Researcher: The target is DNA polymerase III subunit psi from Salinivibrio: MLTDIQRLQAMGLEVWQLRHPELYGKEHEVIQLPDSCQLLLVCDFPLNEQDAWLFGNILKSIQLTSDQARQLPHAALSSLGEHHLTWCWYIDAPDVIVDGVQSLHSIPLAQMHDNPAAKRDLWHQICQYE

The starting design is a 70-residue minibinder: QRLVLVLPDPNDPNNRLVPTILARDGDDYEDDDYSVKNVFFNPDGTGFVELRRKGEERPYFRLIEKIPPQ

Backbone model:
Amino acid sequence: MLTDIQRLQAMGLEVWQLRHPELYGKEHEVIQLPDSCQLLLVCDFPLNEQDAWLFGNILKSIQLTSDQARQLPHAALSSLGEHHLTWCWYIDAPDVIVDGVQSLHSIPLAQMHDNPAAKRDLWHQICQYE
Amino acid sequence: QRLVLVLPDPNDPNNRLVPTILARDGDDYEDDDYSVKNVFFNPDGTGFVELRRKGEERPYFRLIEKIPPQ
């Protein structure tokens, strides 16, 4: 019965599975961030290479490395479990705010590259928590 | 242009897990029985999806992982 998966993979298809199939239909799965994660970027689409470069530079300016940050879409926030976040950075207006965590808000990173005012606004938000 | 995800067979009273081929519809995926939204794939072969069985009221976030090729 492994032959169906093996046949699909032989056809060049990637096959995915549920990590916890026993939970289907019973409970929400809880999204757990790494213990080292200090910043959550809340953004509904993956960053391109230029956006990731800008994101990394902003992390560096607040003394964080890329392994201390993760991205989730807005819809995933209701399933967020235990965390050690100091920052949540929301791209566009969120429906849900993570309680007890310093909030940053901005326009999409793709629109910030040529927008010094947007970069300045984000920096002012950061400074207000220091 | 397709997502292959091992899911419970809706026609099996024991919910046996079978590879399910989901057709792409914009940024989402679906077949006759399942809707898959908010799909995120990490480079390390993990990810998550917002999964709904059609006929049920609410979706659930589910963690996913790639089955390694042979």

Where does it sit?

Modeller: All structures and binding effects here are predictions, not measurements. The binder's first and fifth strands flank a target strand, pairing with the backbone from Val15 to Arg19. Binder side chains also reach the target's N-terminal helix, the loop around Tyr24 to Glu29, and a patch from Gln71 to Ala76.

Researcher: How do L17F and E65S together change affinity for the target?

Modeller: They probably leave it unchanged. Binder residue 17, on the second strand, meets target Pro21 either way. On the fifth strand, Ser65 loses glutamate's salt bridge to target Arg19 and side-chain hydrogen bond to Gln17. Backbone pairing with Gln17 survives and may matter more.

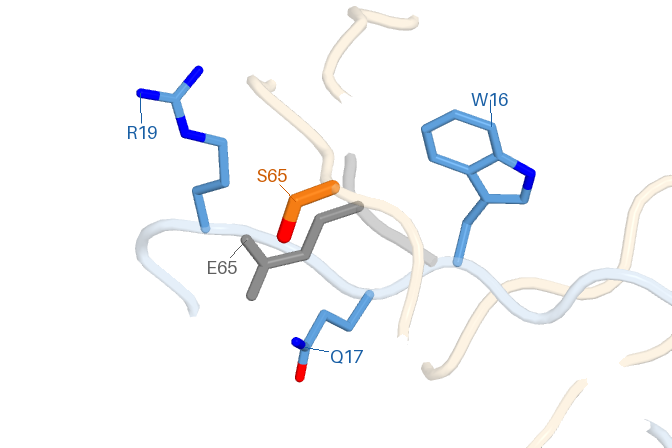
E65S beside target Trp16, Gln17 and Arg19, with the old side chain gray, the new one orange and target residues blue. Dashes in these pictures mark polar contacts in a single prediction; the text goes by what most predictions agree on, which may be fewer bonds.

Researcher: In the model, does F40Y tighten or loosen the complex?

Modeller: Neither; the modelled complex is about as tight. Both rings rest against target Gln71 from the third strand, and the added hydroxyl finds no hydrogen-bond partner on the target.

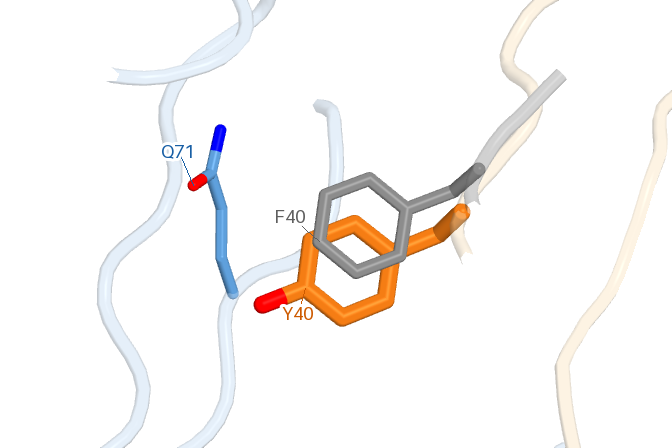
F40Y beside target Gln71.

Researcher: Imagine a variant differing only by G45F and K66T. How would its affinity compare?

Modeller: Predicted affinity is far lower, and the binder cannot be placed reliably. Binder Gly45 grazes target Trp16, while Lys66 lies against that ring and forms a salt bridge with target Glu14. Phenylalanine may crowd the site, and threonine cannot supply the charge, but either substitution could be responsible.

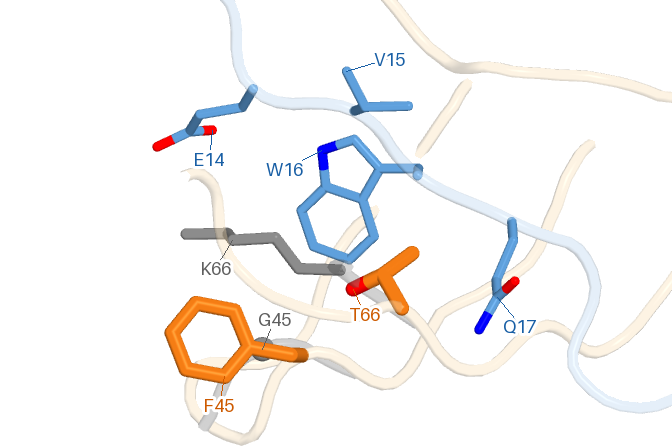
G45F and K66T laid onto the earlier design's pose, with target Glu14, Val15, Trp16 and Gln17.

Researcher: What does P13K do to affinity?

Modeller: It is predicted to stay about the same. Neither residue makes lasting contact with the target from this binder loop. The starting design remains the current lead.

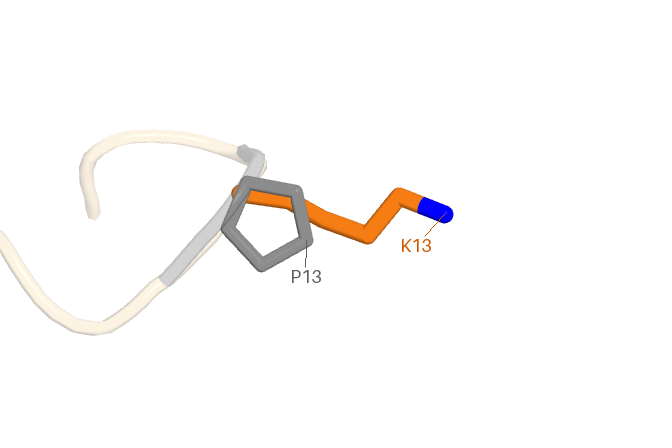
P13K, with no target residue close enough to draw.

Researcher: Do N38Q and R62Q tighten or loosen the complex?

Modeller: They tighten the modelled complex, and this variant becomes the current lead. Binder residue 38, on the third strand, loses a faint contact with target Ala75. On the fifth, Gln62 still touches target Leu18 and hydrogen-bonds to the Glu27 backbone, but trades Leu23 and Glu29 for Tyr24. Binder Leu51 also reaches target Leu18. The shorter, neutral glutamine may let this region settle better, though neither substitution can be credited alone.

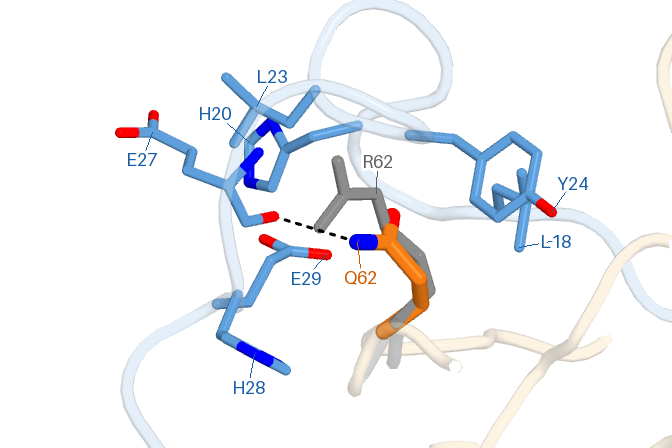
R62Q among target Leu18, His20, Leu23, Tyr24, Glu27, His28 and Glu29.

Researcher: Suppose the current lead also carries F61N and I64L. How does it compare?

Modeller: Predicted affinity is comparable. On the fifth strand, Phe61 lies against target His28, Pro73, Ala75 and Ala76. Asn61 keeps His28 and exchanges the other packing for hydrogen bonds to target Ser78, Ser79 and the Ala75 backbone, which may compensate. Binder Leu64 retains target Leu18 but loses Trp16 and Gln17.

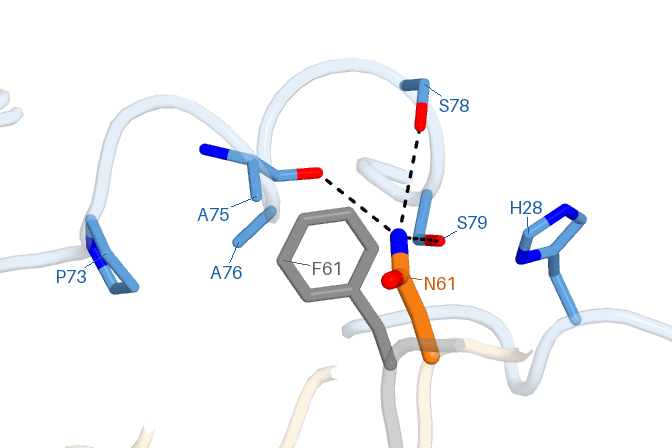
F61N with target His28, Pro73, Ala75, Ala76, Ser78 and Ser79.

Researcher: How do K37E and V39L change affinity?

Modeller: They probably leave it unchanged, so neither is kept. These third-strand positions have no steady hold on the target before or after, and nearby contacts show both gains and losses.

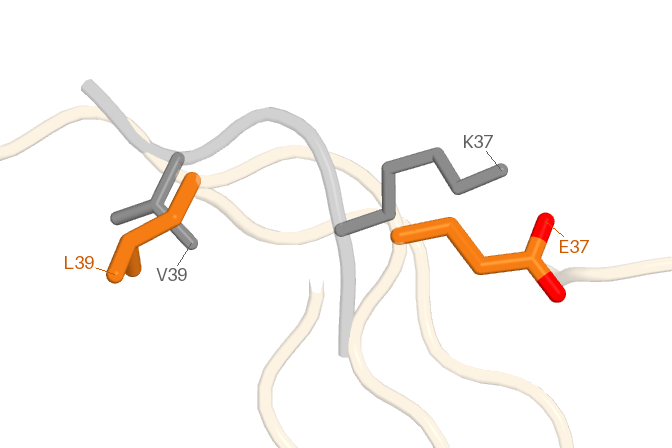
K37E and V39L, with the old binder laid onto the new pose and no target residue near enough to draw.

Researcher: Is the complex tighter or looser with V49A and Q62S?

Modeller: Neither, in the model. Binder residue 49, on the fourth strand, stays out of the interface. Ser62 only brushes target Leu18, Tyr24 and Glu29 and loses the hydrogen bond to Glu27, suggesting that glutamine's contacts are dispensable, at least alongside V49A.

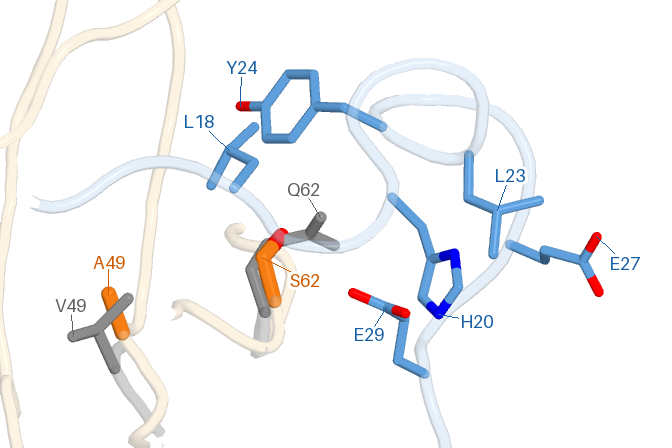
Q62S and V49A with target Leu18, His20, Leu23, Tyr24, Glu27 and Glu29.

Researcher: If E50Q is the only difference from the current lead, how does affinity compare?

Modeller: It is expected to be roughly the same. Glu50, on the binder's fourth strand, only skims target Ala75, and glutamine has no regular partner, so the charge seems to matter little.

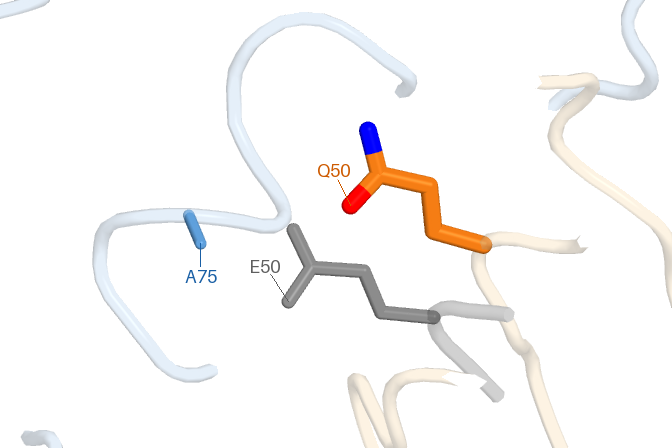
E50Q near target Ala75.

Researcher: How does F61D affect affinity?

Modeller: It probably lowers it sharply; the prediction yields no dependable arrangement of the complex. Binder Phe61 covers the nonpolar target residues Pro73, Ala75 and Ala76. Since similarly sized asparagine is tolerated alongside I64L, the likely problem is burying a negative charge there.

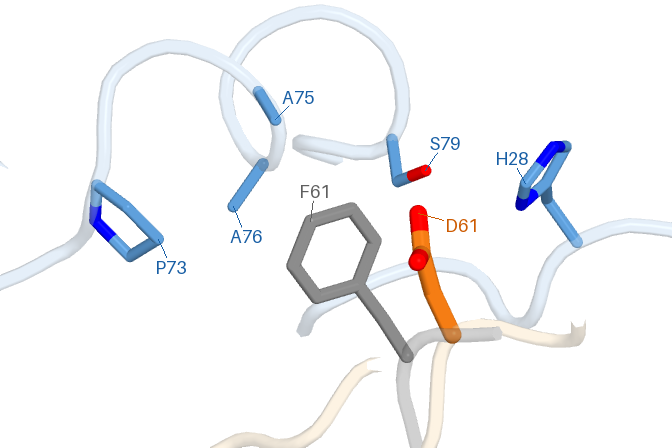
F61D with target His28, Pro73, Ala75, Ala76 and Ser79.

Researcher: Does D25E tighten or loosen the complex?

Modeller: It tightens the computed complex and joins the current lead. Asp25, in a binder loop, has no consistent target contact, whereas glutamate reaches target Pro46. The extra methylene may help by adding reach at the same charge. Contacts shift elsewhere too, including new backbone pairing between binder Val4 and target Glu14, so the benefit may not be purely local.

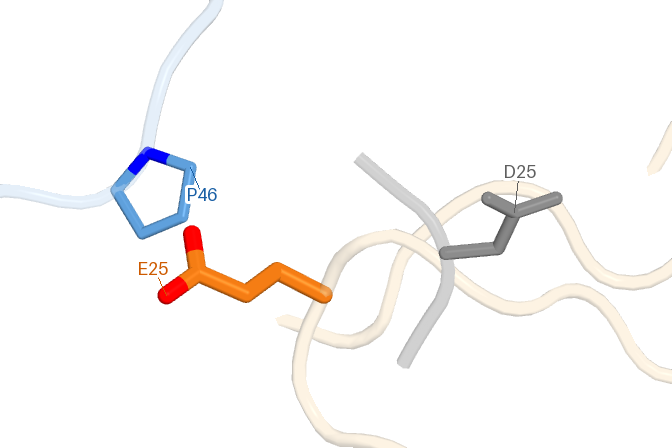
D25E beside target Pro46, with the old binder laid onto the new pose.

Researcher: Picture that design with just F40H added. How does it compare?

Modeller: Modelled affinity is similar. Binder Phe40 now touches target Pro73, and histidine touches Gln71 instead. Together with the tyrosine variant, this suggests that several kinds of ring suit the position.

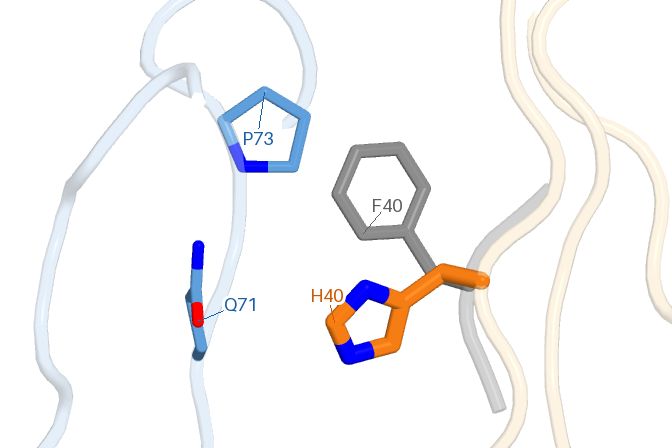
F40H with target Gln71 and Pro73.

Researcher: How does V39L on its own change affinity?

Modeller: It probably raises it, and the substitution is carried forward. The contacts don't explain why, as neither side chain engages the target steadily. The earlier variant containing it also had K37E and lacked D25E, and either difference might account for the lack of gain there.

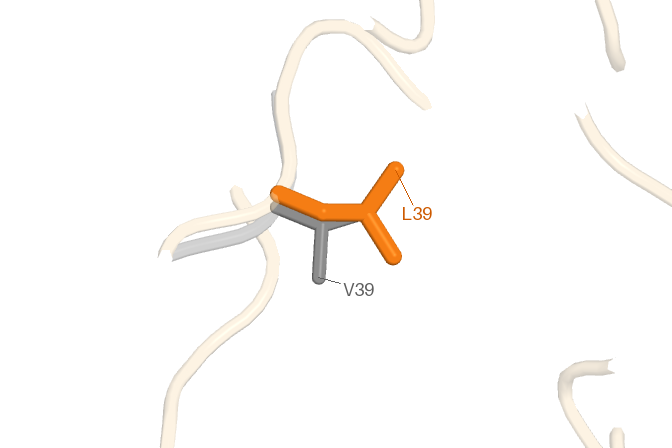
V39L, with no target residue within drawing range.

Researcher: Do R24Y and F41M make the complex tighter or looser?

Modeller: Neither, by prediction. Tyr24, in a binder loop, gives up arginine's salt bridge to target Glu14. On the third strand, Met41 lies against target Trp16 as phenylalanine does, so a flexible nonpolar chain can apparently stand in for the ring.

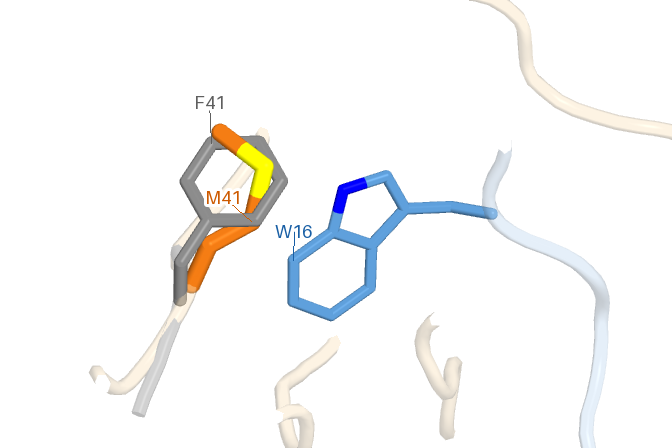
F41M beside target Trp16.

Researcher: How would a variant differing only by V18E compare?

Modeller: Its predicted affinity is lower. Binder residue 18, on the second strand, has no stable target contact in either form, but neighbouring Leu17 loses target Pro21. Glutamate is charged and favors strands less than valine, so it may unsettle the binder's sheet.

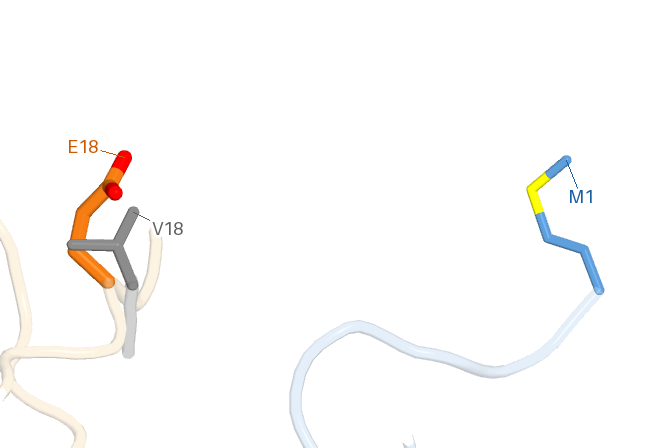
V18E with target Met1.

Researcher: What does F41R do to affinity?

Modeller: It probably leaves it unchanged. Binder Arg41 still leans on target Trp16 and adds a salt bridge to Glu14, but binder Arg24 loses its own bridge to that residue. One ion pair may simply replace another.

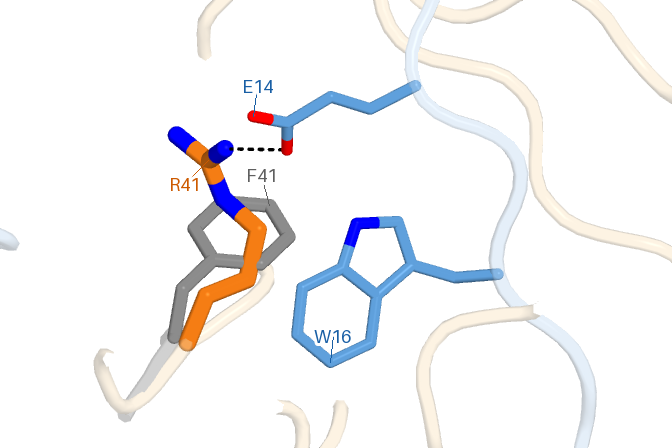
F41R with target Glu14 and Trp16.

Researcher: Does F61W tighten or loosen the complex?

Modeller: It loosens the modelled complex. Tryptophan keeps the backbone pairing with target Glu29 and the packing against Ile31, Pro73, Ala75 and Ala76, so no lost contact explains it. The larger ring may fit this patch less comfortably.

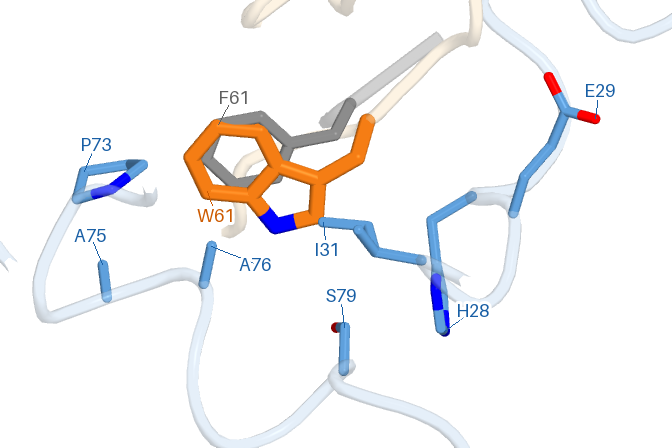
F61W among target His28, Glu29, Ile31, Pro73, Ala75, Ala76 and Ser79.

Researcher: Imagine the current lead with R2M and I67T. How would affinity compare?

Modeller: It is predicted to be lower. Binder residue 2, on the first strand, only grazes target Leu13 either way. Ile67, just past the fifth strand, nestles among target Ile5, Val15 and Gln17. Threonine keeps Val15 and hydrogen-bonds to Gln17, but loses Ile5 and the backbone's bond to target Gln9, while binder Glu65 loses its side-chain bond to Gln17. Reduced nonpolar packing is a plausible cause, though R2M could contribute.

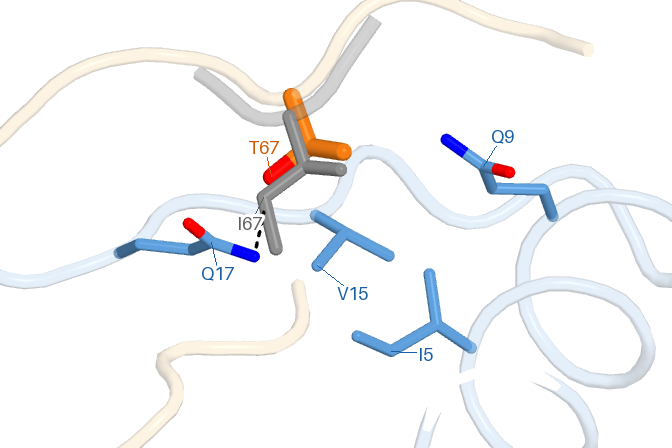
I67T with target Ile5, Gln9, Val15 and Gln17.

Researcher: How does L63A change affinity?

Modeller: It probably lowers it greatly. Leu63, on the fifth strand, lies against target Arg19 and Glu29. Alanine keeps its backbone hydrogen bonds to both but loses the packing against Glu29, and binder Phe61 loses its backbone pairing with that residue. Leucine's bulk may hold this target loop against the binder.

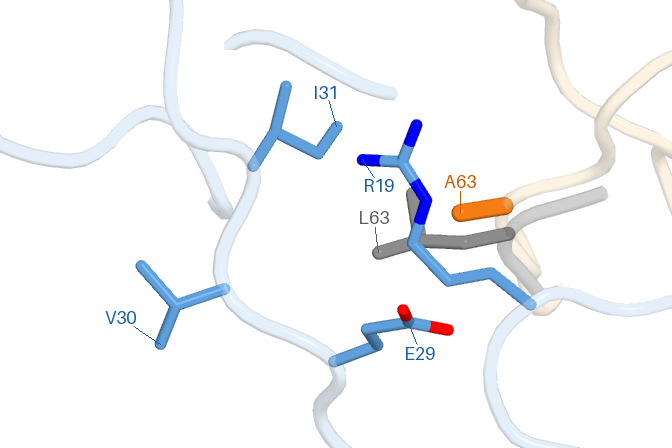
L63A with target Arg19, Glu29, Val30 and Ile31.

Researcher: Which design is best overall?

Modeller: The one carrying D25E, N38Q, V39L and R62Q. It is predicted to bind far better than the start, with a confidently modelled interface. Its sequence is: QRLVLVLPDPNDPNNRLVPTILAREGDDYEDDDYSVKQLFFNPDGTGFVELRRKGEERPYFQLIEKIPPQ

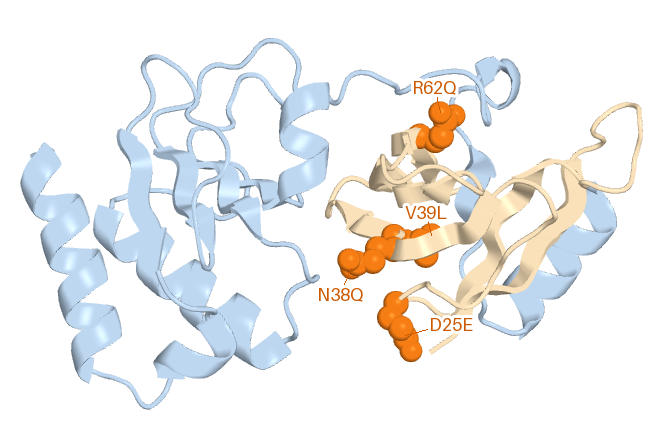
The whole final complex, with the target pale blue, the binder pale orange and side chains that differ from the start as orange spheres.

Researcher: What does this target want from a binder?

Modeller: The predictions favor backbone pairing on both sides of the target's Trp16 strand, through binder residues 4, 6, 63, 65 and 67, supported by well-sized nonpolar side chains. That means leucine at binder position 63 against target Arg19 and Glu29, phenylalanine at 61 over the target's Pro73 patch, and probably isoleucine at 67 by target Ile5 and Val15. Neutral asparagine can also serve at 61, at least alongside I64L.

They also favor glutamate at binder position 25, leucine at 39 and the glutamine pair at 38 and 62, although several of these lie at or beyond the edge of the interface. Binder position 40 accepts different rings, and 41 accepts long side chains that still cover target Trp16.

They disfavor aspartate or tryptophan at binder position 61, alanine at 63, glutamate at 18, and the combinations G45F with K66T and R2M with I67T.